The target is a DUF2188 domain-containing protein from Mycobacteriaceae.

Target sequence: MTTKWDVVVIEPTDPGITKPSDEELQATTIDGADEADARQIYADRLRATENRPHTAVQLRCEGRIIEHWPPR

Starting antibody Fv, with heavy (H:) and light (L:) chains each numbered sequentially: VH: QVQLQESGPGLVKPSETLSLTCTVSGGSISNRYWSWIRQPPGKGLEWIGYIESGGSSNYNPSLKSRVTISVDTSKKQFSLKLSSVTAADTAVYYCARLKILWWGLAVGIWGQGTMVTVSS VL: QSALTQPASVSGSPGQSITISCTGTSSDIGGDYPVSWYQQHPGKAPKFMIYDDSDRPSGVSNRFSGSKSGNTASLTISGLQAEDEADYYCSSYTNSNRLAFGGGTKLTVL

Predicted structure:
């Protein structure tokens, strides 16, 4: 039985949306093989989403959010 | 525009399993969070749980031992099973799509609701 | 029993402003997790009125406003109208990645 690690990318469904009242964010989950793999995926996705409005990346362990970028 | 419609038996016998389906039309089922909420007659709203499109779920702790939420992406449906029901489970059951926020979730789109009565 | 505390009822006269409170704990509202509000007329599904503490979905009147401070969120309805008579529920995201609802408040317009 192995601990589940994954990464969630939260991003607009339409890249042109800046914050409409019916904001269209979606969540894509990427499974990691283990903690180290998930942390690498997290770092890669941070670089891919850096400075994009209304975008967030989460590192999770067993569904619990370990890291959230941007920070609160 | 996204619409949600609950379906399933309106009458369930005590100790049996309540089973409901929500059909999603006019939108994508992928990359979303799907939820069930219930409301006993004359009472308030109670969140039951949600499921992510990838199959990961989160349940109200008071119901967790009896609840299963499932998603079928090919049919654009998600479902609720609530086992070992009693009269206390009599309620209007709503399916919903959650609005994804920067740091959280809200209930964004509601179905019209379906009444389920638990009676012998 | 609800995780968030709301008054059972509030009342106001047409044209006035009223405020409905919703009090939680450090696990939800007090942890600065996002709050939403729902309006429910008898026999109907709840309507999405406020999200992320103070944002309005498209089509919701600016007479409805939300705010949050400490453990307490508030819904304020200005220019009260007869059709505002309904039940109102708050909801909060939590530190366990769940949703909590308040017990509901019946608004009566006198």

All structures and binding effects here are computed predictions that experiments would have to confirm.

## Mutant 1: H:Y33I, H:K99L, L:D55Y

H:Tyr33 rests against target Ala27, H:Lys99 hydrogen-bonds to the backbone of target Glu23, and L:Asp55 has no lasting contact. As far as binding goes, these changes are predicted to be highly detrimental. No reliable bound structure emerges. Losing the ring or the lysine's amine could be responsible, but the three changes cannot be separated. The starting sequence remains the working design.

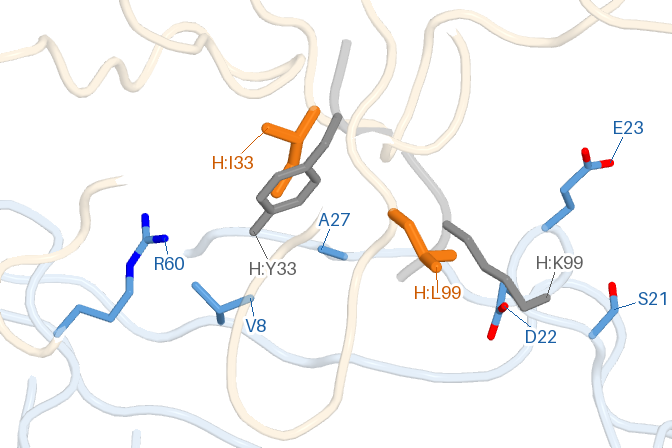
H:K99L and H:Y33I near target Glu23 and Ala27, with old side chains gray, new ones orange and target residues blue. The close-ups each come from a single predicted structure, whose polar contacts are dashed; only those that persist from model to model count as bonds in the text.

## Mutant 2: H:E52A

H:Glu52, in CDR-H2, forms a salt bridge with target Arg60. Modelling H:E52A suggests far poorer binding, and it is dropped. The antibody can no longer be placed with confidence. Alanine has neither the charge nor the reach to pair with arginine, so this bridge probably anchors the complex.

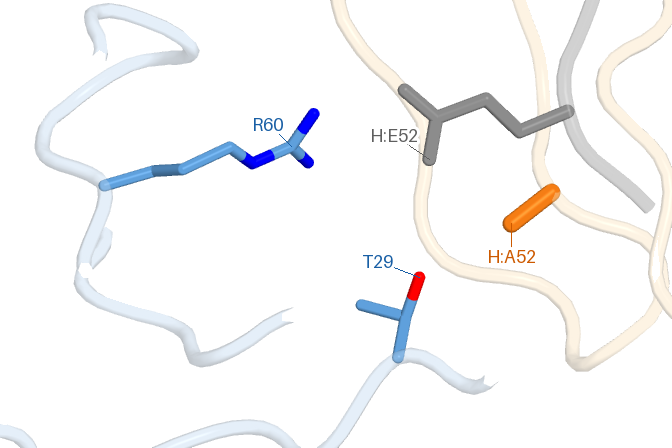
H:E52A with target Thr29 and Arg60.

## Mutant 3: H:K99D

This change reverses the charge of H:Lys99, the CDR-H3 residue bonded to the target's Glu23 backbone. In this binder, it sharply reduces predicted binding and is discarded. Again there is no dependable pose. Aspartate cannot donate the hydrogen bond, and the target's acidic Asp22, Glu23 and Glu24 likely repel it.

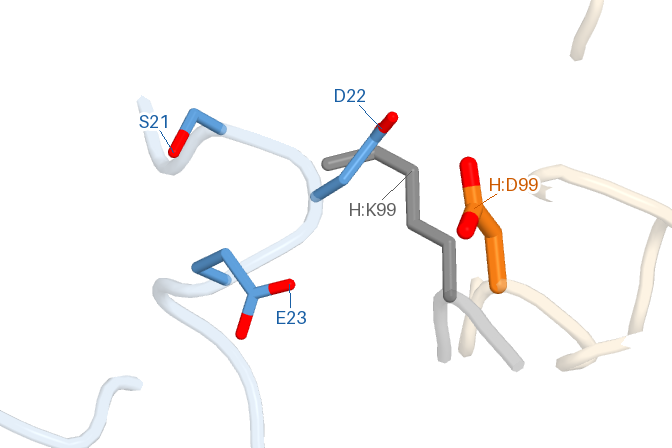
H:K99D with target Ser21, Asp22 and Glu23.

## Mutant 4: H:N31K, L:N95D

H:Asn31 hydrogen-bonds to target Gln26, packs against Gln26 and Ala27, and pairs backbone to backbone with Ala27. L:Asn95 has no steady partner. This variant is predicted to bind more strongly and becomes the working design.

H:Lys31 keeps the Gln26 packing and the backbone pairing, while L:Asp95 stays out of contact. Elsewhere, H:Trp102 meets target His54, and H:Trp103 and L:Asn97 bond to the target backbone at Pro70 and Ile65. The gain may come from these indirect adjustments, and neither change can be credited alone.

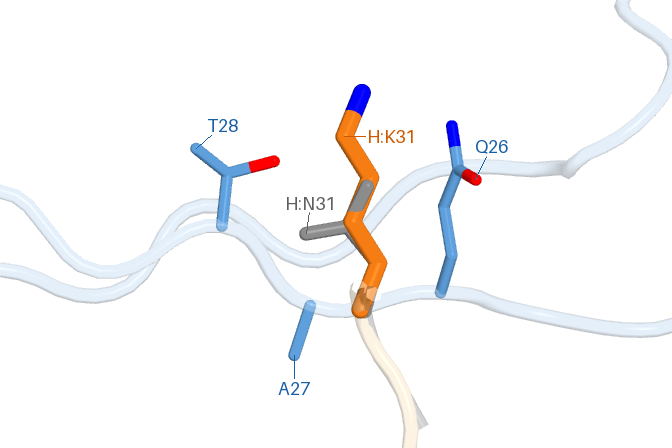
H:N31K with target Gln26, Ala27 and Thr28.

## Mutant 5: H:R32A, H:Y33Q, H:E52T

H:Arg32 and H:Glu52 form salt bridges with target Glu24 and Arg60, respectively, and H:Tyr33 lies against target Ala27. For binding, the combination is predicted to be severely detrimental, so it is set aside. No credible complex is found, plausibly because two charge pairs and an aromatic contact vanish together.

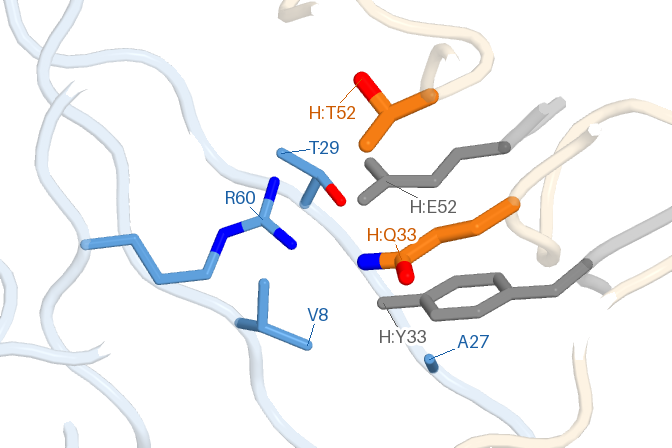
H:Y33Q and H:E52T with target Val8, Ala27, Thr29 and Arg60.

## Mutant 6: L:Y33M, L:Y51S

L:Tyr33 packs against target Arg72, and the framework residue L:Tyr51 hydrogen-bonds to the backbone of target Pro20. Modelling the pair suggests essentially unchanged binding, and the working design stands.

L:Met33 only grazes Arg72, L:Ser51 makes no steady contact, and H:Trp103 and L:Gly31 lose hydrogen bonds. L:Asp32 now packs against Arg72, which may compensate. Neither tyrosine appears essential.

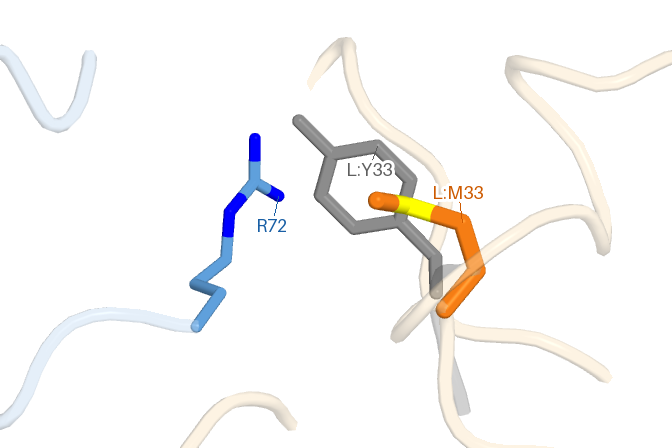
L:Y33M with target Arg72.

## Mutant 7: L:Y33F, L:R56G, L:S58G

L:Tyr33 lies against target Arg72, while L:Arg56 and L:Ser58 brush target Ser21, the latter also Asp22. In this binder, the changes do not appreciably alter predicted binding and are not kept.

L:Phe33 preserves the Arg72 packing, suggesting that the hydroxyl is dispensable. The glycines remain marginal contacts, and gains and losses elsewhere seem to balance.

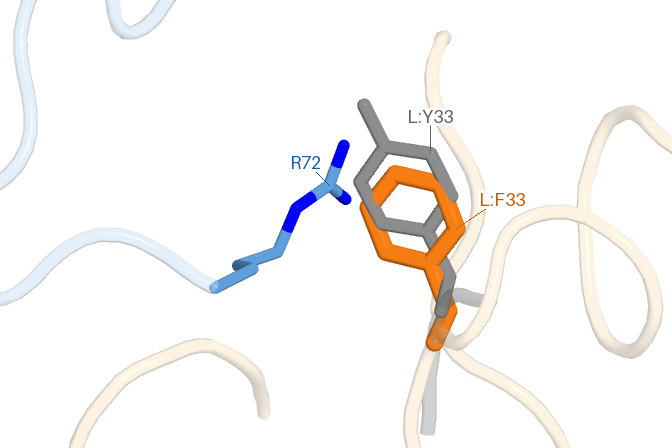
L:Y33F with target Arg72.

## Mutant 8: H:Y33L, H:S56G, H:K99G

H:Tyr33 contacts target Ala27, H:Ser56 skims target Lys4 and Asp6, and H:Lys99 bonds to the target's Glu23 backbone. The variant is expected to bind far less strongly and is rejected. Its pose is uncertain. Removing the lysine is a likely contributor, as in mutants 1 and 3, though the lost tyrosine may matter too.

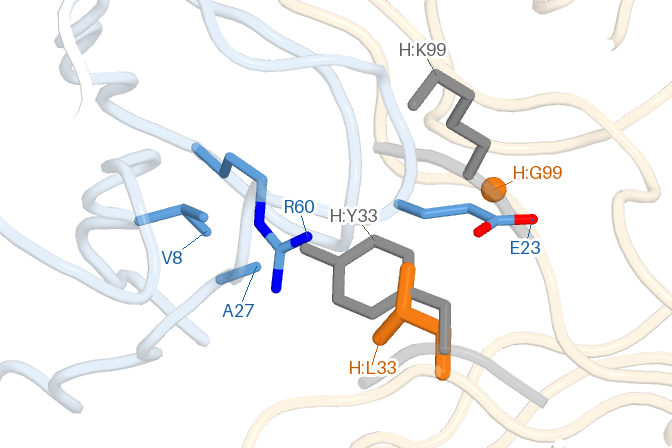
H:Y33L and H:K99G with target Val8, Glu23, Ala27 and Arg60.

## Mutant 9: H:E52T, H:W102Y, L:Y33D

H:Glu52 pairs with target Arg60, and L:Tyr33 packs against target Arg72. H:Trp102 sits against target His54, bonds to its backbone, and uses its own backbone to bond to target His68. Where binding is concerned, the set is predicted to be detrimental and is not adopted.

H:Thr52 and L:Asp33 lose contact. H:Tyr102 keeps the old interactions, adds packing with target Ile10, Leu25 and Ala56, and gains hydrogen bonds to Glu23 and Gln58. These extra contacts apparently cannot offset the losses, of which the Arg60 bridge is probably the most serious.

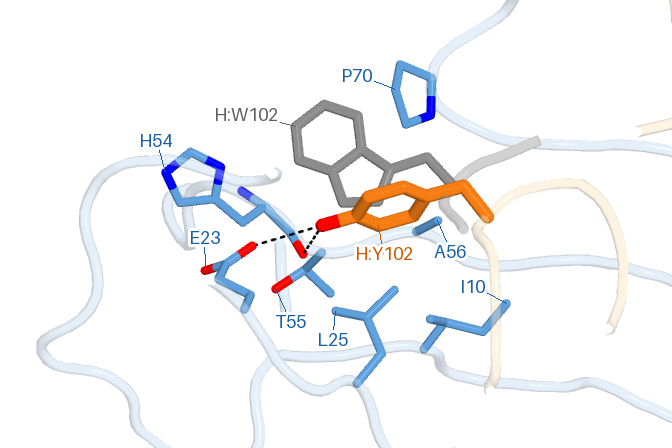
H:W102Y with target Ile10, Glu23, Leu25, His54 and Ala56.

## Mutant 10: H:R97D, H:I100V, L:R56P

H:Arg97 forms a salt bridge with target Glu24, H:Ile100 packs against target Ile10, Leu25, Gln26 and Ala27, and L:Arg56 grazes target Ser21. Modelling these changes suggests much poorer binding, and none is retained.

H:Asp97 loses the bridge, and the shorter H:Val100 reaches only Ile10 and Leu25. H:Lys31 also lets go of Gln26 and Ala27, while L:Pro56 gains a backbone bond to Ser21. Charge reversal and a loosened hold on the target strand may both contribute.

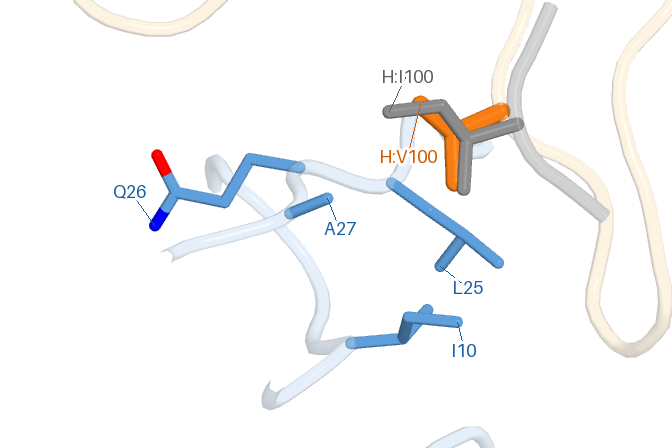
H:I100V with target Ile10, Leu25, Gln26 and Ala27.

## Mutant 11: H:E52T

Here threonine alone replaces H:Glu52, the partner of target Arg60. In this binder, the change greatly reduces predicted binding and is dropped.

H:Thr52 merely brushes target Thr29, H:Tyr33 leaves target Ala27, and H:Trp103 loses two hydrogen bonds despite some new CDR-H3 packing. Together with H:E52A, this argues that the position needs a charge that reaches Arg60. The milder decline in mutant 9 hints that its other changes partly compensated.

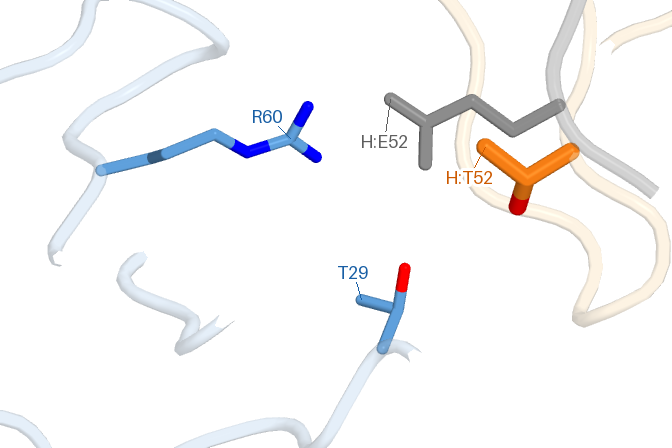
H:E52T with target Thr29 and Arg60.

## Mutant 12: H:G54T, H:W102H, H:W103Y

H:Gly54 has no steady contact, and H:Trp102 engages target His54 and His68. H:Trp103 packs against target His68, Pro70 and Arg72, hydrogen-bonding to the first two. The variant is predicted to bind more strongly and becomes the working design.

H:Thr54 lightly touches target Thr29. H:His102 keeps both hydrogen bonds and packs against target Leu25, His54 and Thr55, while H:Tyr103 retains only the His68 and Arg72 packing. Smaller rings may let the loop seat more closely, although no single change is isolated.

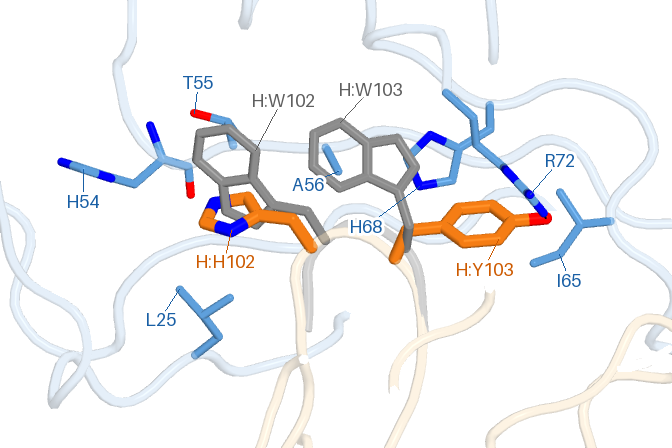
H:W102H and H:W103Y with target Leu25, His54, Thr55, His68 and Arg72.

## Mutant 13: H:Y33W

This change enlarges H:Tyr33, the CDR-H1 ring against target Ala27. As far as binding goes, it is predicted to be detrimental, so tyrosine stays.

H:Trp33 packs against target Val8 instead, and the pose shifts. H:Arg32 switches from target Glu24 to Glu23, and H:Arg97 loses its Glu24 bridge. The larger ring probably cannot fit without displacing its neighbours.

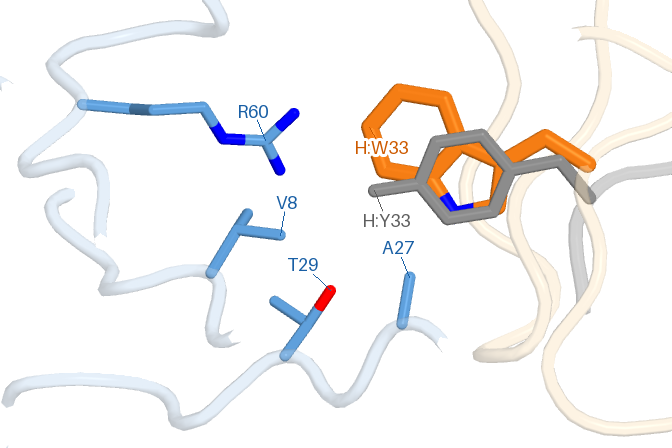
H:Y33W with target Val8, Ala27, Thr29 and Arg60.

## Mutant 14: H:Y103K, L:Y51I, L:R56P

H:Tyr103 packs against target His68 and Arg72, L:Tyr51 bonds to the backbone of target Ser21, and L:Arg56 has no stable contact. Modelling the trio suggests poorer binding, and the working design stands.

H:Lys103 hardly reaches Arg72, L:Ile51 loses the hydrogen bond, and L:Pro56 gains a backbone bond to target Lys19. H:Ile100 and H:His102 also shed some packing. Lysine is the likeliest cause, since it replaces a flat packing surface with a positive charge near an arginine.

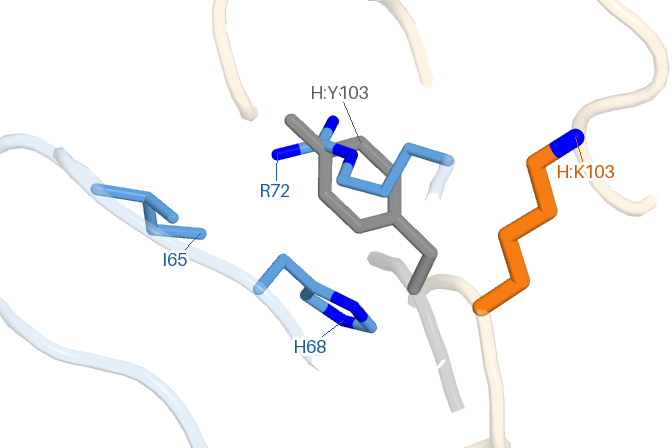
H:Y103K with target Ile65, His68 and Arg72.

## Mutant 15: H:H102I

H:His102 packs against target Leu25, His54 and Thr55, bonds to the His54 backbone, and uses its own backbone to bond to target His68. In this binder, H:H102I boosts predicted binding and enters the working design.

H:Ile102 keeps that packing and the His68 bond, and adds target Ala56. H:Tyr103 gains a bond to the backbone of target Pro71. The His54 hydrogen bond disappears, as does the bridge from H:Arg32 to target Glu24. A branched, nonpolar side chain seems to suit this partly hydrophobic patch well enough to outweigh both losses.

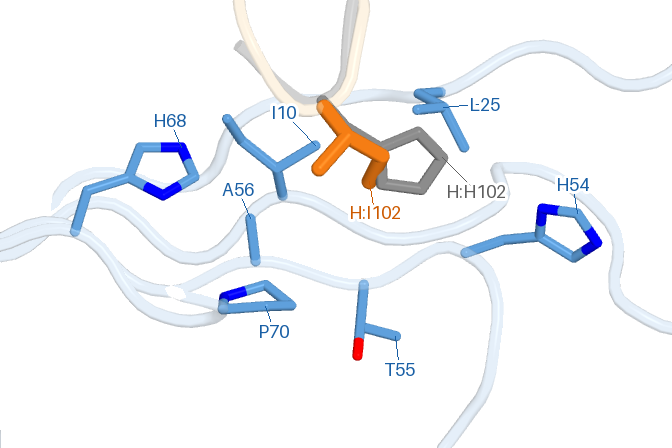
H:H102I with target Leu25, His54, Thr55, Ala56 and His68.

## Mutant 16: H:R32N, H:I102F, L:Y93F

H:Arg32 bonds to the backbone of target Leu25, H:Ile102 lies against target Leu25 and His54 through Ala56, and L:Tyr93 grazes target Ile65. This variant is expected to bind less strongly and is not kept.

H:Asn32 loses contact, whereas H:Phe102 keeps the packing and adds target Pro70. L:Phe93 remains peripheral, and L:Gly31 loses its bond to target Arg72. The missing arginine may explain the decline, but a cost from the bulkier phenylalanine cannot be excluded.

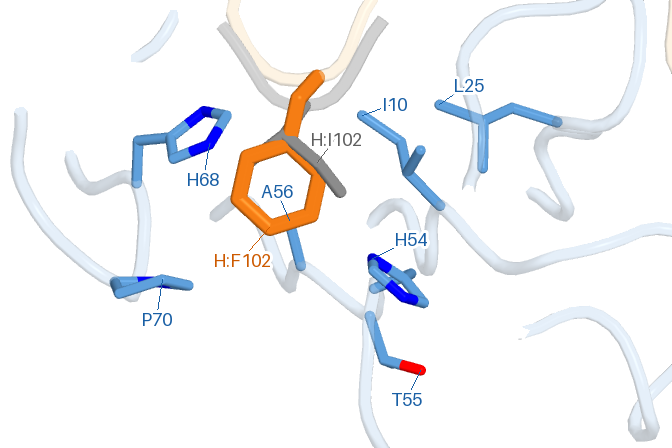
H:I102F with target Leu25, His54, Thr55, Ala56 and Pro70.

## Mutant 17: H:I100W, L:Y33W

H:Ile100 packs against target Ile10 and Leu25 through Ala27, and L:Tyr33 against target Arg72. For binding, the two changes are predicted to be strongly detrimental and are discarded.

Each tryptophan keeps its predecessor's partners, but H:Ile102 loses target Leu25, Thr55 and Ala56. The bulk of H:Trp100 may push this nearby residue off its patch, although L:Y33W could share the blame.

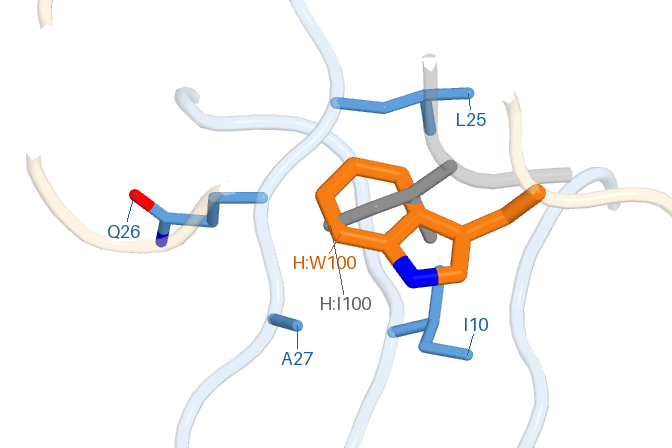
H:I100W with target Ile10, Leu25, Gln26 and Ala27.

## What the target wants

The best design is mutant 15, which carries H:N31K, H:G54T, H:W102I, H:W103Y and L:N95D. It is predicted to bind far better than the starting antibody, with a confidently modelled interface.

Final sequence: VH: QVQLQESGPGLVKPSETLSLTCTVSGGSISKRYWSWIRQPPGKGLEWIGYIESTGSSNYNPSLKSRVTISVDTSKKQFSLKLSSVTAADTAVYYCARLKILIYGLAVGIWGQGTMVTVSS VL: QSALTQPASVSGSPGQSITISCTGTSSDIGGDYPVSWYQQHPGKAPKFMIYDDSDRPSGVSNRFSGSKSGNTASLTISGLQAEDEADYYCSSYTDSNRLAFGGGTKLTVL

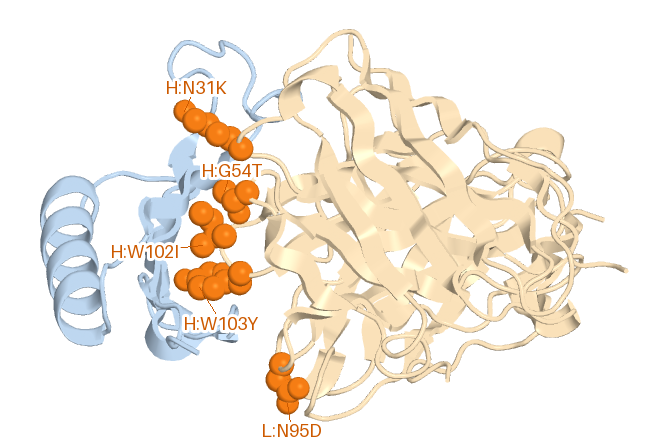
The final complex, with the target pale blue, the binder pale orange and side chains that differ from the start as orange spheres.

The predictions favor an interface carried mainly by the heavy chain. Single changes support glutamate at H:52 for target Arg60 and argue against an acid at H:99, where lysine bonds to the target's Glu23 backbone. Combined changes suggest keeping H:Arg97 for target Glu24 and H:Arg32 for the target's Leu25 backbone.

For packing, they favor isoleucine at H:100 against target Ile10 and Leu25 through Ala27, and at H:102 against Leu25 and His54 through Ala56. Tyrosine suits H:33 beside target Ala27 and H:103 beside target His68 and Arg72. Backbone hydrogen bonds from H:31 to target Ala27 and from H:102 to target His68 survive side-chain replacement, and the light-chain contacts appear more forgiving.

The predictions advise against neutralizing H:Glu52, placing acids opposite the target's Asp22 to Glu24 stretch, and enlarging H:33 to tryptophan. Less certainly, they also disfavor shrinking or enlarging H:Ile100 and putting a positive charge at H:103.